Scientist: The target is a bacterial transcriptional regulator of the PadR family: MERNQGNLLQGTLDLLILKAIGDGEFHGLGIARRVEQITGDTFKVRPGSLFPALHRMEEAGWLKSFWGASENNRRAKYYRRTKAGERQLGVETEQWTTISRAIGHALKTT

The starting antibody Fv, numbered sequentially along each chain, is: VH: QVQLVQSGAEVKKPGSSVKVSCKASGYTFKDYSIEWVRQAPGQGLEWMGIIEIEYDLIDYNQRFKGRVTITADESTSTAYMELSSLRSEDTAVYYCARWENEGGKQKMLWGQGTLVTVSS VL: DIVMTQTPLSLSVTPGQPASISCRSSQSVLTSKGINVLHWYLQKPGQSPQLLIYEGSKRASGVPDRFSGSGSGTDFTLKISRVEAEDVGVYYCMQFLEPPGTFGQGTKLEIK

Here is the predicted structure of the unmutated complex.
């Protein structure tokens, strides 16, 4: 059973989503697969965590959505990263780097 | 056979609400999005909203400003569109529709339409 | 909202002759993947609408090849190479690049 990714990794999930989408266009399950791929299958993203995050990020203007045909010829909601989302990726990356270094230093003292 | 069957015509007073049903059969209901479109008499088509049922993802036309609520009940394979605070200009035929694939090409399946008449 | 403008709004055609309907969007409906999220519908008298053309130029299932769509970005055309009596009705273009989906005003096609 995975740790509670929603609580511990919320800021990290946003970063991973922005990175996973890149300059592409994906429906929700496609984003989840991309996150798993770019993290070497370390993180499994479930719909219950993914879709609330996508909604928040669209409200923030970091993502934009549209409706199109999926590979199974179903109408599905797709997401793309905006220019604001690209800038936010930079912000999230810097925050993560700072936290990661701080924790890394702390763990090395013992 | 794949079908979308809508509820019958309704006559409503201004200020009330109407809830139109769209019962799906012949396919796995949750796997397909349902759209709602209306048409006032003698007028063109107006998109109201869409639901991707499996994940409860919904978008609305903001022209309706929260007067529209779209829902789905998987246990009955039925989608609903509720329009509140009805006005005379809400008199229209209301359609539900979904996309489908037939032989590698897209097609749309439409309900038969539901006439809602708003009059005092 | 993306505004869709159709011309003409009304069209009378002699059977067997071609017809052409234009649709212009207030902004591009082309995705980054090169897909125009622009659809054409026909509503025959007394019927629900039916899909004719999707994604700018693809014919929907069951649609005769005398119907064709062309264009990209902001300017689109629906053509009927040889109009038949059953083509009577109102034609709508529609974009769904982004919500809300929006329709053109409609073009009523009649037979002379």
């Amino acid at each position: 059973m995975e740790r509670n990714q929603g609580n511990l990794l919320q800021g990290t999930l946003d970063l991973l989503i922005l990175k996973a989408i890149g300059d592409g266009e994906f429906h929700g399950l496609g984003i989840a697969r991309r996150v798993e791929q770019i993290t070497g299958d370390t993180f499994k993203v479930r719909p219950g965590s993914l879709f609330p995050a996508l909604h928040r990020m669209e409200e923030a203007g970091w993502l934009k959505s549209f409706w199109g045909a999926s590979e199974n010829n179903r109408r599905a909601k797709y997401y793309r990263r905006t220019k604001a989302g690209e800038r936010q990726l930079g912000v999230e990356t810097e925050q993560w780097t700072t936290i990661s270094r701080a924790i890394g230093h702390a763990l090395k003292t013992t | 056979q794949v079908q979308l069957v809508q509820s019958g015509a309704e006559v409503k007073k201004p200020g009330s609400s109407v809830k139109v049903s769209c019962k799906a059969s012949g396919y796995t209901f949750k796997d397909y999005s349902i759209e709602w479109v209306r048409q006032a008499p003698g007028q063109g088509l107006e998109w109201m909203g869409i639901i991707e049922i499996e994940y409860d993802l919904i978008d609305y036309n903001q022209r309706f400003k929260g007067r529209v609520t779209i829902t789905a009940d998987e246990s009955t394979s039925t989608a609903y569109m509720e329009l509140s605070s009805l006005r005379s200009e809400d008199t229209a035929v209301y359609y539900c529709a979904r996309w489908e694939n037939e032989g590698g090409k897209q097609k749309m399946l439409w309900g038969q339409g539901t006439l809602v008449t708003v009059s005092s | 909202d993306i505004v869709m403008t159709q011309t003409p709004l009304s069209l009378s055609v002699t059977p067997g002759q071609p017809a052409s309907i234009s649709c212009r969007s207030s902004q591009s409906v082309l995705t980054s993947k090169g897909i125009n999220v622009l659809h054409w519908y026909l509503q025959k008298p007394g019927q629900s609408p039916q899909l004719l053309i999707y994604e700018g130029s693809k014919r929907a299932s069951g649609v005769p090849d005398r119907f064709s769509g062309s264009g990209s970005g902001t300017d689109f055309t629906l053509k009927i190479s040889r109009v038949e009596a059953e083509d009577v009705g109102v034609y709508y273009c529609m974009q769904f690049l982004e919500p809300p989906g929006t329709f053109g005003q409609g073009t009523k096609l009649e037979i002379k």

Colleague: All structures here are modelled, so every effect on binding is a prediction rather than a measurement.

Scientist: What does heavy-chain L57->I do in CDR-H2?

Colleague: It ranks about level with the start, which remains the parent. Leucine rests against target F51, and isoleucine keeps that contact while also reaching target W67 and K77. Meanwhile, light-chain F96 loses touch with target R75. Either aliphatic side chain seems to suit the F51 ring.

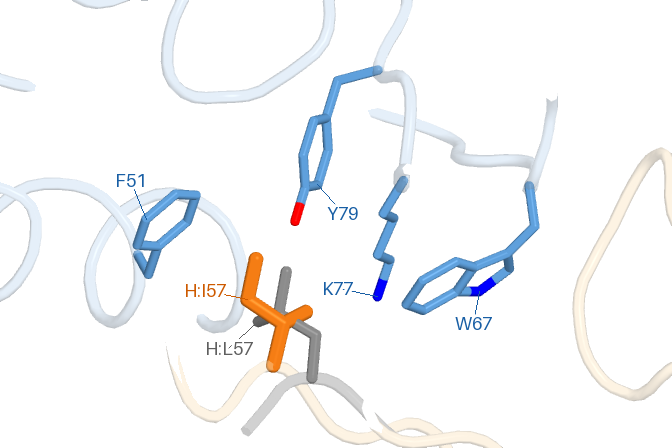
Heavy-chain L57->I, with the old side chain gray, the new one orange, and target F51, W67, K77 and Y79 blue. Throughout, dashed lines are the polar contacts of just the one model drawn; the text counts only contacts that most of the models share.

Scientist: And light-chain F96->V, in CDR-L3?

Colleague: Computed binding is essentially unchanged, so the parent stays. Phenylalanine lies against target W67 and R75, whereas the smaller valine only grazes them and F66. Neighboring light-chain L97 gains contact with target F66, which may offset the loss. The aromatic ring appears dispensable here.

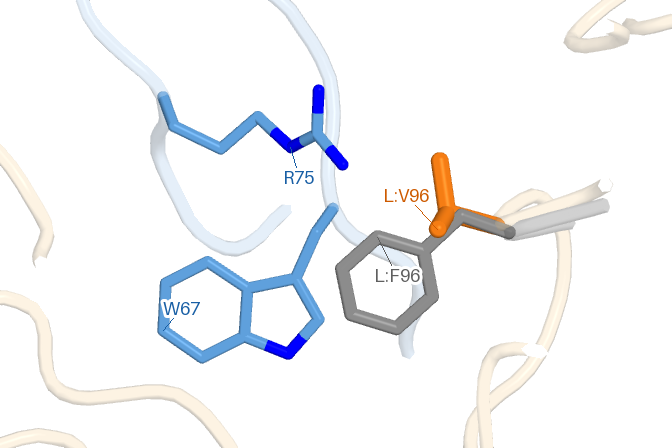
Light-chain F96->V beside target W67 and R75.

Scientist: How does heavy-chain L57->Y fare?

Colleague: It ranks worse and is set aside. The mutant cannot be placed reliably on the target, so I can't say what replaces leucine's contact with target F51. A larger ring with a polar tip may fit this spot poorly.

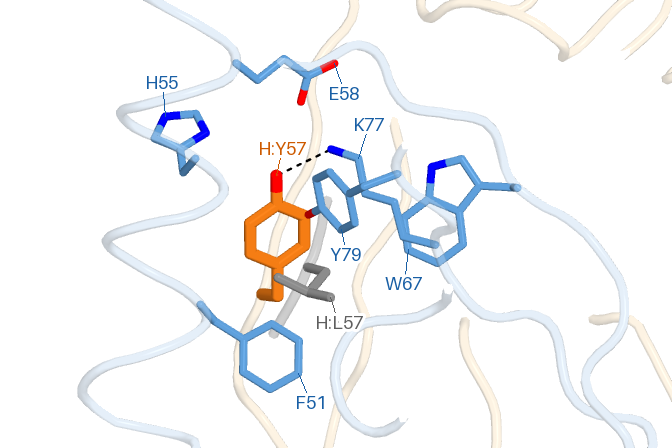
Heavy-chain L57->Y with target F51, H55, E58, W67, K77 and Y79.

Scientist: What about light-chain F96->M?

Colleague: The modelled interface improves, and this mutant becomes the parent. Methionine retains the contact with target W67 but gives up R75. Light-chain L97 now meets target F66, while heavy-chain E35 loses its salt bridge to target R75. The F66 contact also appears with valine, so it is unlikely to explain the gain alone. Perhaps methionine fits against W67 better than a rigid ring or a short branch does.

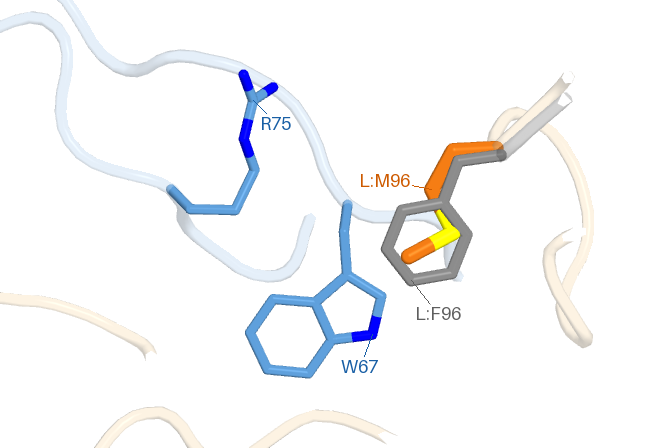
Light-chain F96->M next to target W67 and R75.

Scientist: Back in CDR-H2, what happens with heavy-chain D59->Y?

Colleague: Computed binding goes down sharply, and the edit is dropped. In the parent, aspartate touches and hydrogen-bonds to target W67 and forms a salt bridge with target K77. Tyrosine removes the charge and adds bulk, either of which could disrupt that arrangement, though there is no trustworthy model of the mutant complex.

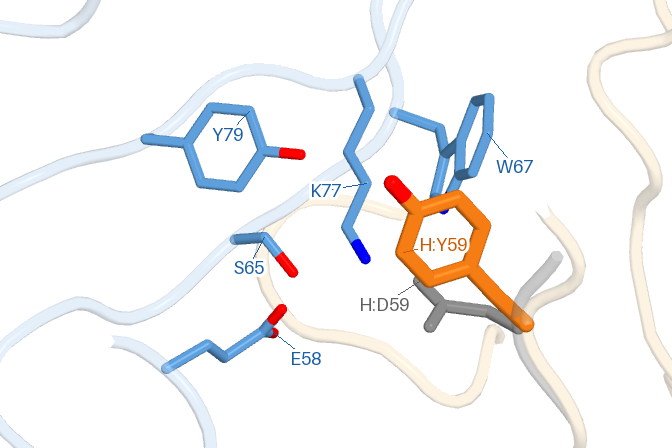
Heavy-chain D59->Y overlaid on the parent's pose, with target E58, S65, W67, K77 and Y79.

Scientist: Suppose the heavy chain carries D59->T/W99->Y, the latter in CDR-H3?

Colleague: That mutant is far inferior by the score, so neither edit is kept. Threonine cannot reproduce aspartate's salt bridge to target K77, and tyrosine offers target R75 a smaller aromatic face than tryptophan does. The mutant's placement is uncertain, and I can't divide the loss between the edits.

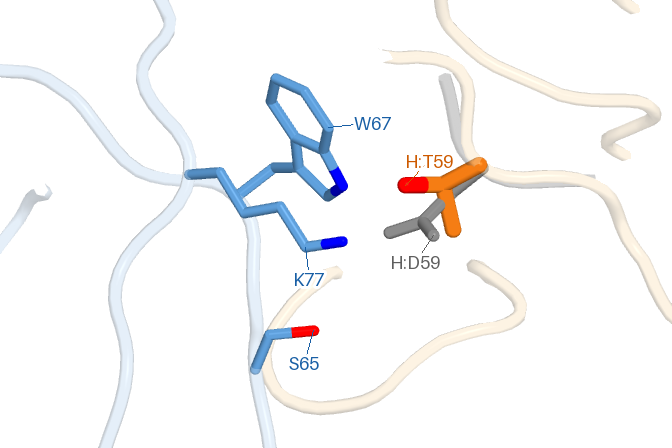
Heavy-chain D59->T superimposed on the parent's pose, with target S65, W67 and K77.

Scientist: What comes of light-chain V37->I, in CDR-L1?

Colleague: It outperforms the parent in silico and is carried forward. Valine sits against target F66, while isoleucine just brushes W67. Elsewhere, heavy-chain Q106 gains a hydrogen bond to the backbone of target N73, and light-chain K33 loses its bond to the backbone of target E25. These exchanges don't clearly explain the gain.

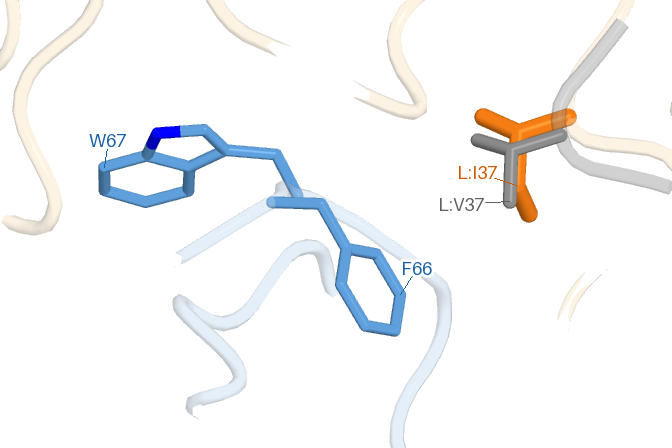
Light-chain V37->I near target F66 and W67.

Scientist: And heavy-chain S33->P, in CDR-H1?

Colleague: Computed binding goes up, making this the new parent. Serine hydrogen-bonds to the backbone of target R75, whereas proline nestles against that residue without the bond. Heavy-chain E52 also loses its contact with target A76 and its hydrogen bond to the K77 backbone. Proline's fit, or its stiffening of the loop, may outweigh those losses.

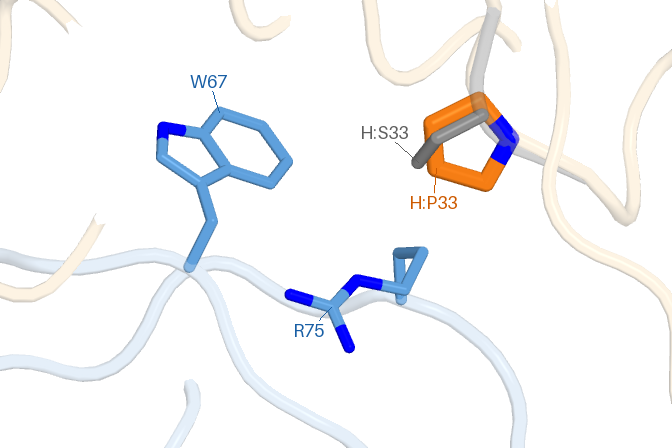
Heavy-chain S33->P alongside target W67 and R75.

Scientist: How about heavy-chain L57->E/Q106->P, spanning CDR-H2 and CDR-H3?

Colleague: The pair underperforms in silico, and the parent stands. Glutamate still touches target F51, reaches K77 and hydrogen-bonds to Y79. Proline presses against target N73, which glutamine only skims. Heavy-chain P33 gains contact with target W67, heavy-chain I50 meets target R75, and heavy-chain E35 recovers its salt bridge. A close approach of like charges between heavy-chain D59 and target E58 also disappears. These seemingly favorable changes don't account for the result.

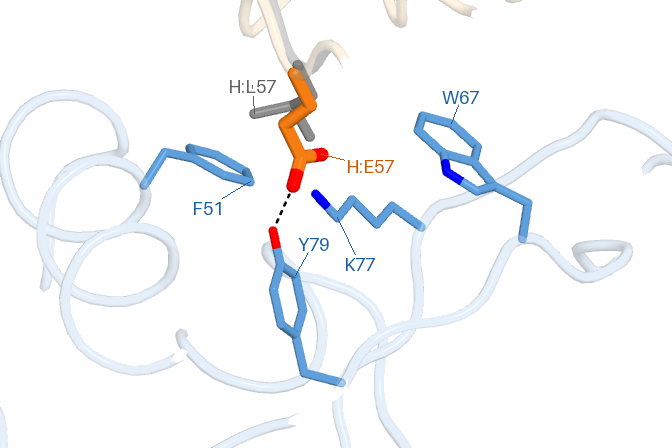
Heavy-chain L57->E from the paired mutant, with target F51, W67, K77 and Y79.

Scientist: What does heavy-chain L57->E do alone?

Colleague: It also ranks worse, so leucine stays. Glutamate makes the same contacts with target F51, K77 and Y79, and heavy-chain P33 again reaches target W67. This edit is therefore unfavorable even without the change at 106. Stripping water from a carboxylate beside F51 plausibly costs more than the hydrogen bond returns.

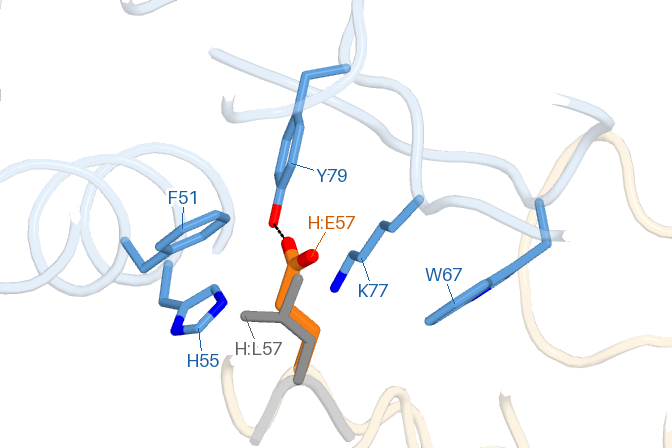
Heavy-chain L57->E among target F51, H55, W67, K77 and Y79.

Scientist: In CDR-L1, what is the effect of light-chain S32->Y?

Colleague: It roughly ties with the parent and isn't adopted. Serine hydrogen-bonds to target E25 through both backbone and side chain. Tyrosine preserves the backbone bond, leans on target E25 and R80, and bonds to the R81 backbone. The backbone of light-chain K33 also bonds to target E25, and heavy-chain P33 touches target W67. The additions may merely compensate for losing serine's side-chain bond.

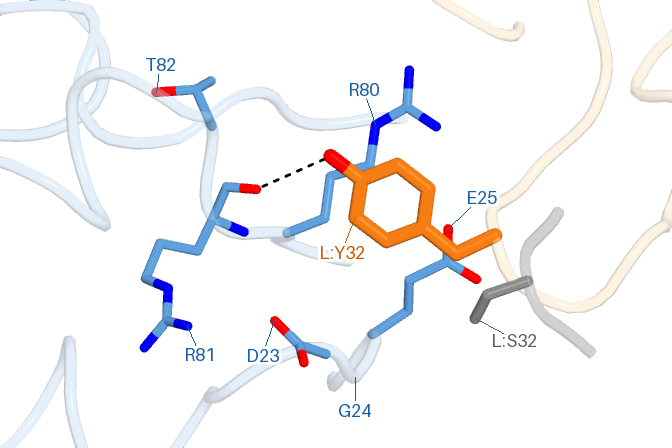
Light-chain S32->Y with target D23, G24, E25, R80, R81 and T82.

Scientist: What about heavy-chain Q106->Y/light-chain L97->W, in the two CDR3 loops?

Colleague: This mutant is superior by the score, and both edits join the parent. Where glutamine hardly reaches target N73, tyrosine lies against A69 and N73 and hydrogen-bonds to the R74 backbone. Tryptophan contacts target F66 and R80 just as leucine does, but offers a broad ring suited to aromatic and arginine partners. Heavy-chain P33 picks up target W67, and heavy-chain E35 regains its salt bridge to target R75. Either edit, or both, could be responsible.

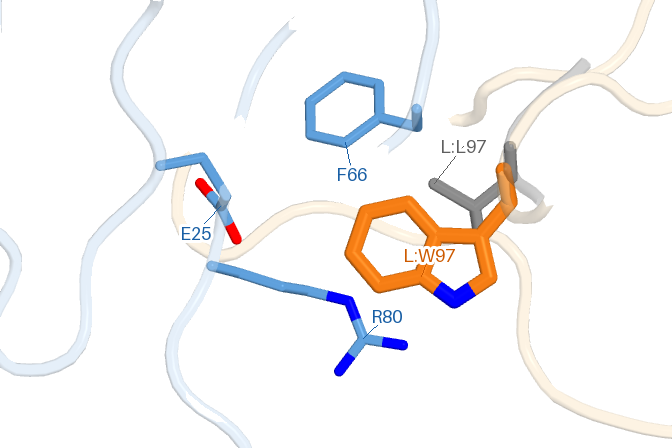
Light-chain L97->W beside target E25, F66 and R80.

Scientist: On this parent, how does heavy-chain L57->Y compare?

Colleague: The modelled interface deteriorates, and leucine is retained. Tyrosine leaves target F51 for H55 and K77, hydrogen-bonding to E58 and K77. The backbone of heavy-chain D31 gains a bond to target R74, but heavy-chain P33 loses contact with target R75. As with glutamate, new polar bonds seem a poor exchange for a compact nonpolar side chain against F51.

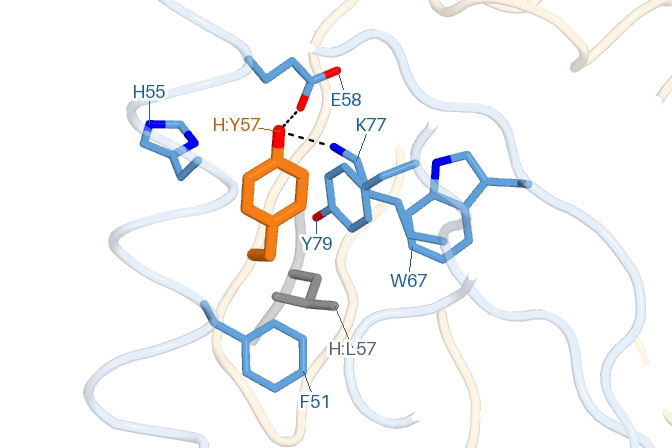
Heavy-chain L57->Y amid target F51, H55, E58, W67, K77 and Y79.

Scientist: And light-chain M96->L?

Colleague: Computed binding holds about steady, so methionine remains. Both residues rest against target W67 and form a backbone-to-backbone hydrogen bond with it. Heavy-chain E35 adds packing against target R75, without evident benefit. Either medium-sized hydrophobic side chain appears to serve.

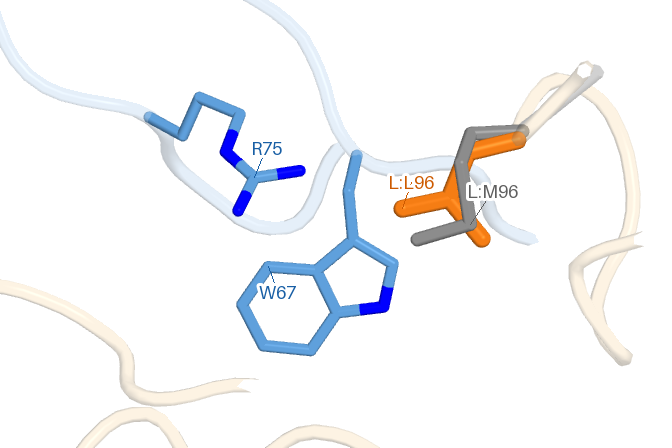
Light-chain M96->L with target W67 and R75.

Scientist: Which design ranks highest overall?

Colleague: The one with heavy-chain S33->P/Q106->Y and light-chain V37->I/F96->M/L97->W. It ranks far better than the start, and its interface is predicted with confidence: VH: QVQLVQSGAEVKKPGSSVKVSCKASGYTFKDYPIEWVRQAPGQGLEWMGIIEIEYDLIDYNQRFKGRVTITADESTSTAYMELSSLRSEDTAVYYCARWENEGGKYKMLWGQGTLVTVSS VL: DIVMTQTPLSLSVTPGQPASISCRSSQSVLTSKGINILHWYLQKPGQSPQLLIYEGSKRASGVPDRFSGSGSGTDFTLKISRVEAEDVGVYYCMQMWEPPGTFGQGTKLEIK

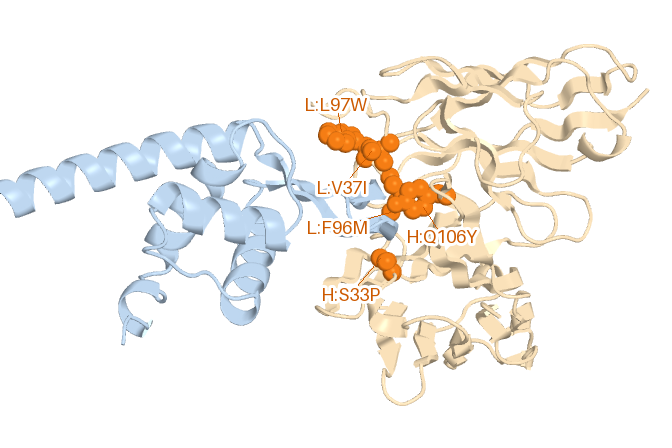
The whole final complex, with the target pale blue, the binder pale orange, and side chains that differ from the start as orange spheres.

Scientist: So what does this target want from a binder?

Colleague: The predictions favor nonpolar cover for its aromatic residues. Target W67 takes heavy-chain P33 and I50, plus methionine or leucine at light-chain 96. Target F66 takes light-chain I37 and W97, and target F51 takes heavy-chain Y55 with leucine or isoleucine at 57. Heavy-chain aromatics Y32, W99 and Y106 line the target's N73 to R75 stretch, although the benefit of Y106 is seen only together with light-chain W97.

Acidic side chains meet the target's positive charges: heavy-chain D31, E35 and D59 pair with target R74, R75 and K77, respectively, and light-chain E98 with target K64. Light-chain S32 hydrogen-bonds to target E25, and tyrosine is tolerated there.

The predictions disfavor glutamate or tyrosine at heavy-chain 57, tyrosine at heavy-chain 59, and heavy-chain D59->T/W99->Y. Extra contacts alone don't reliably raise computed binding, and matching each side chain to its surroundings appears to matter more.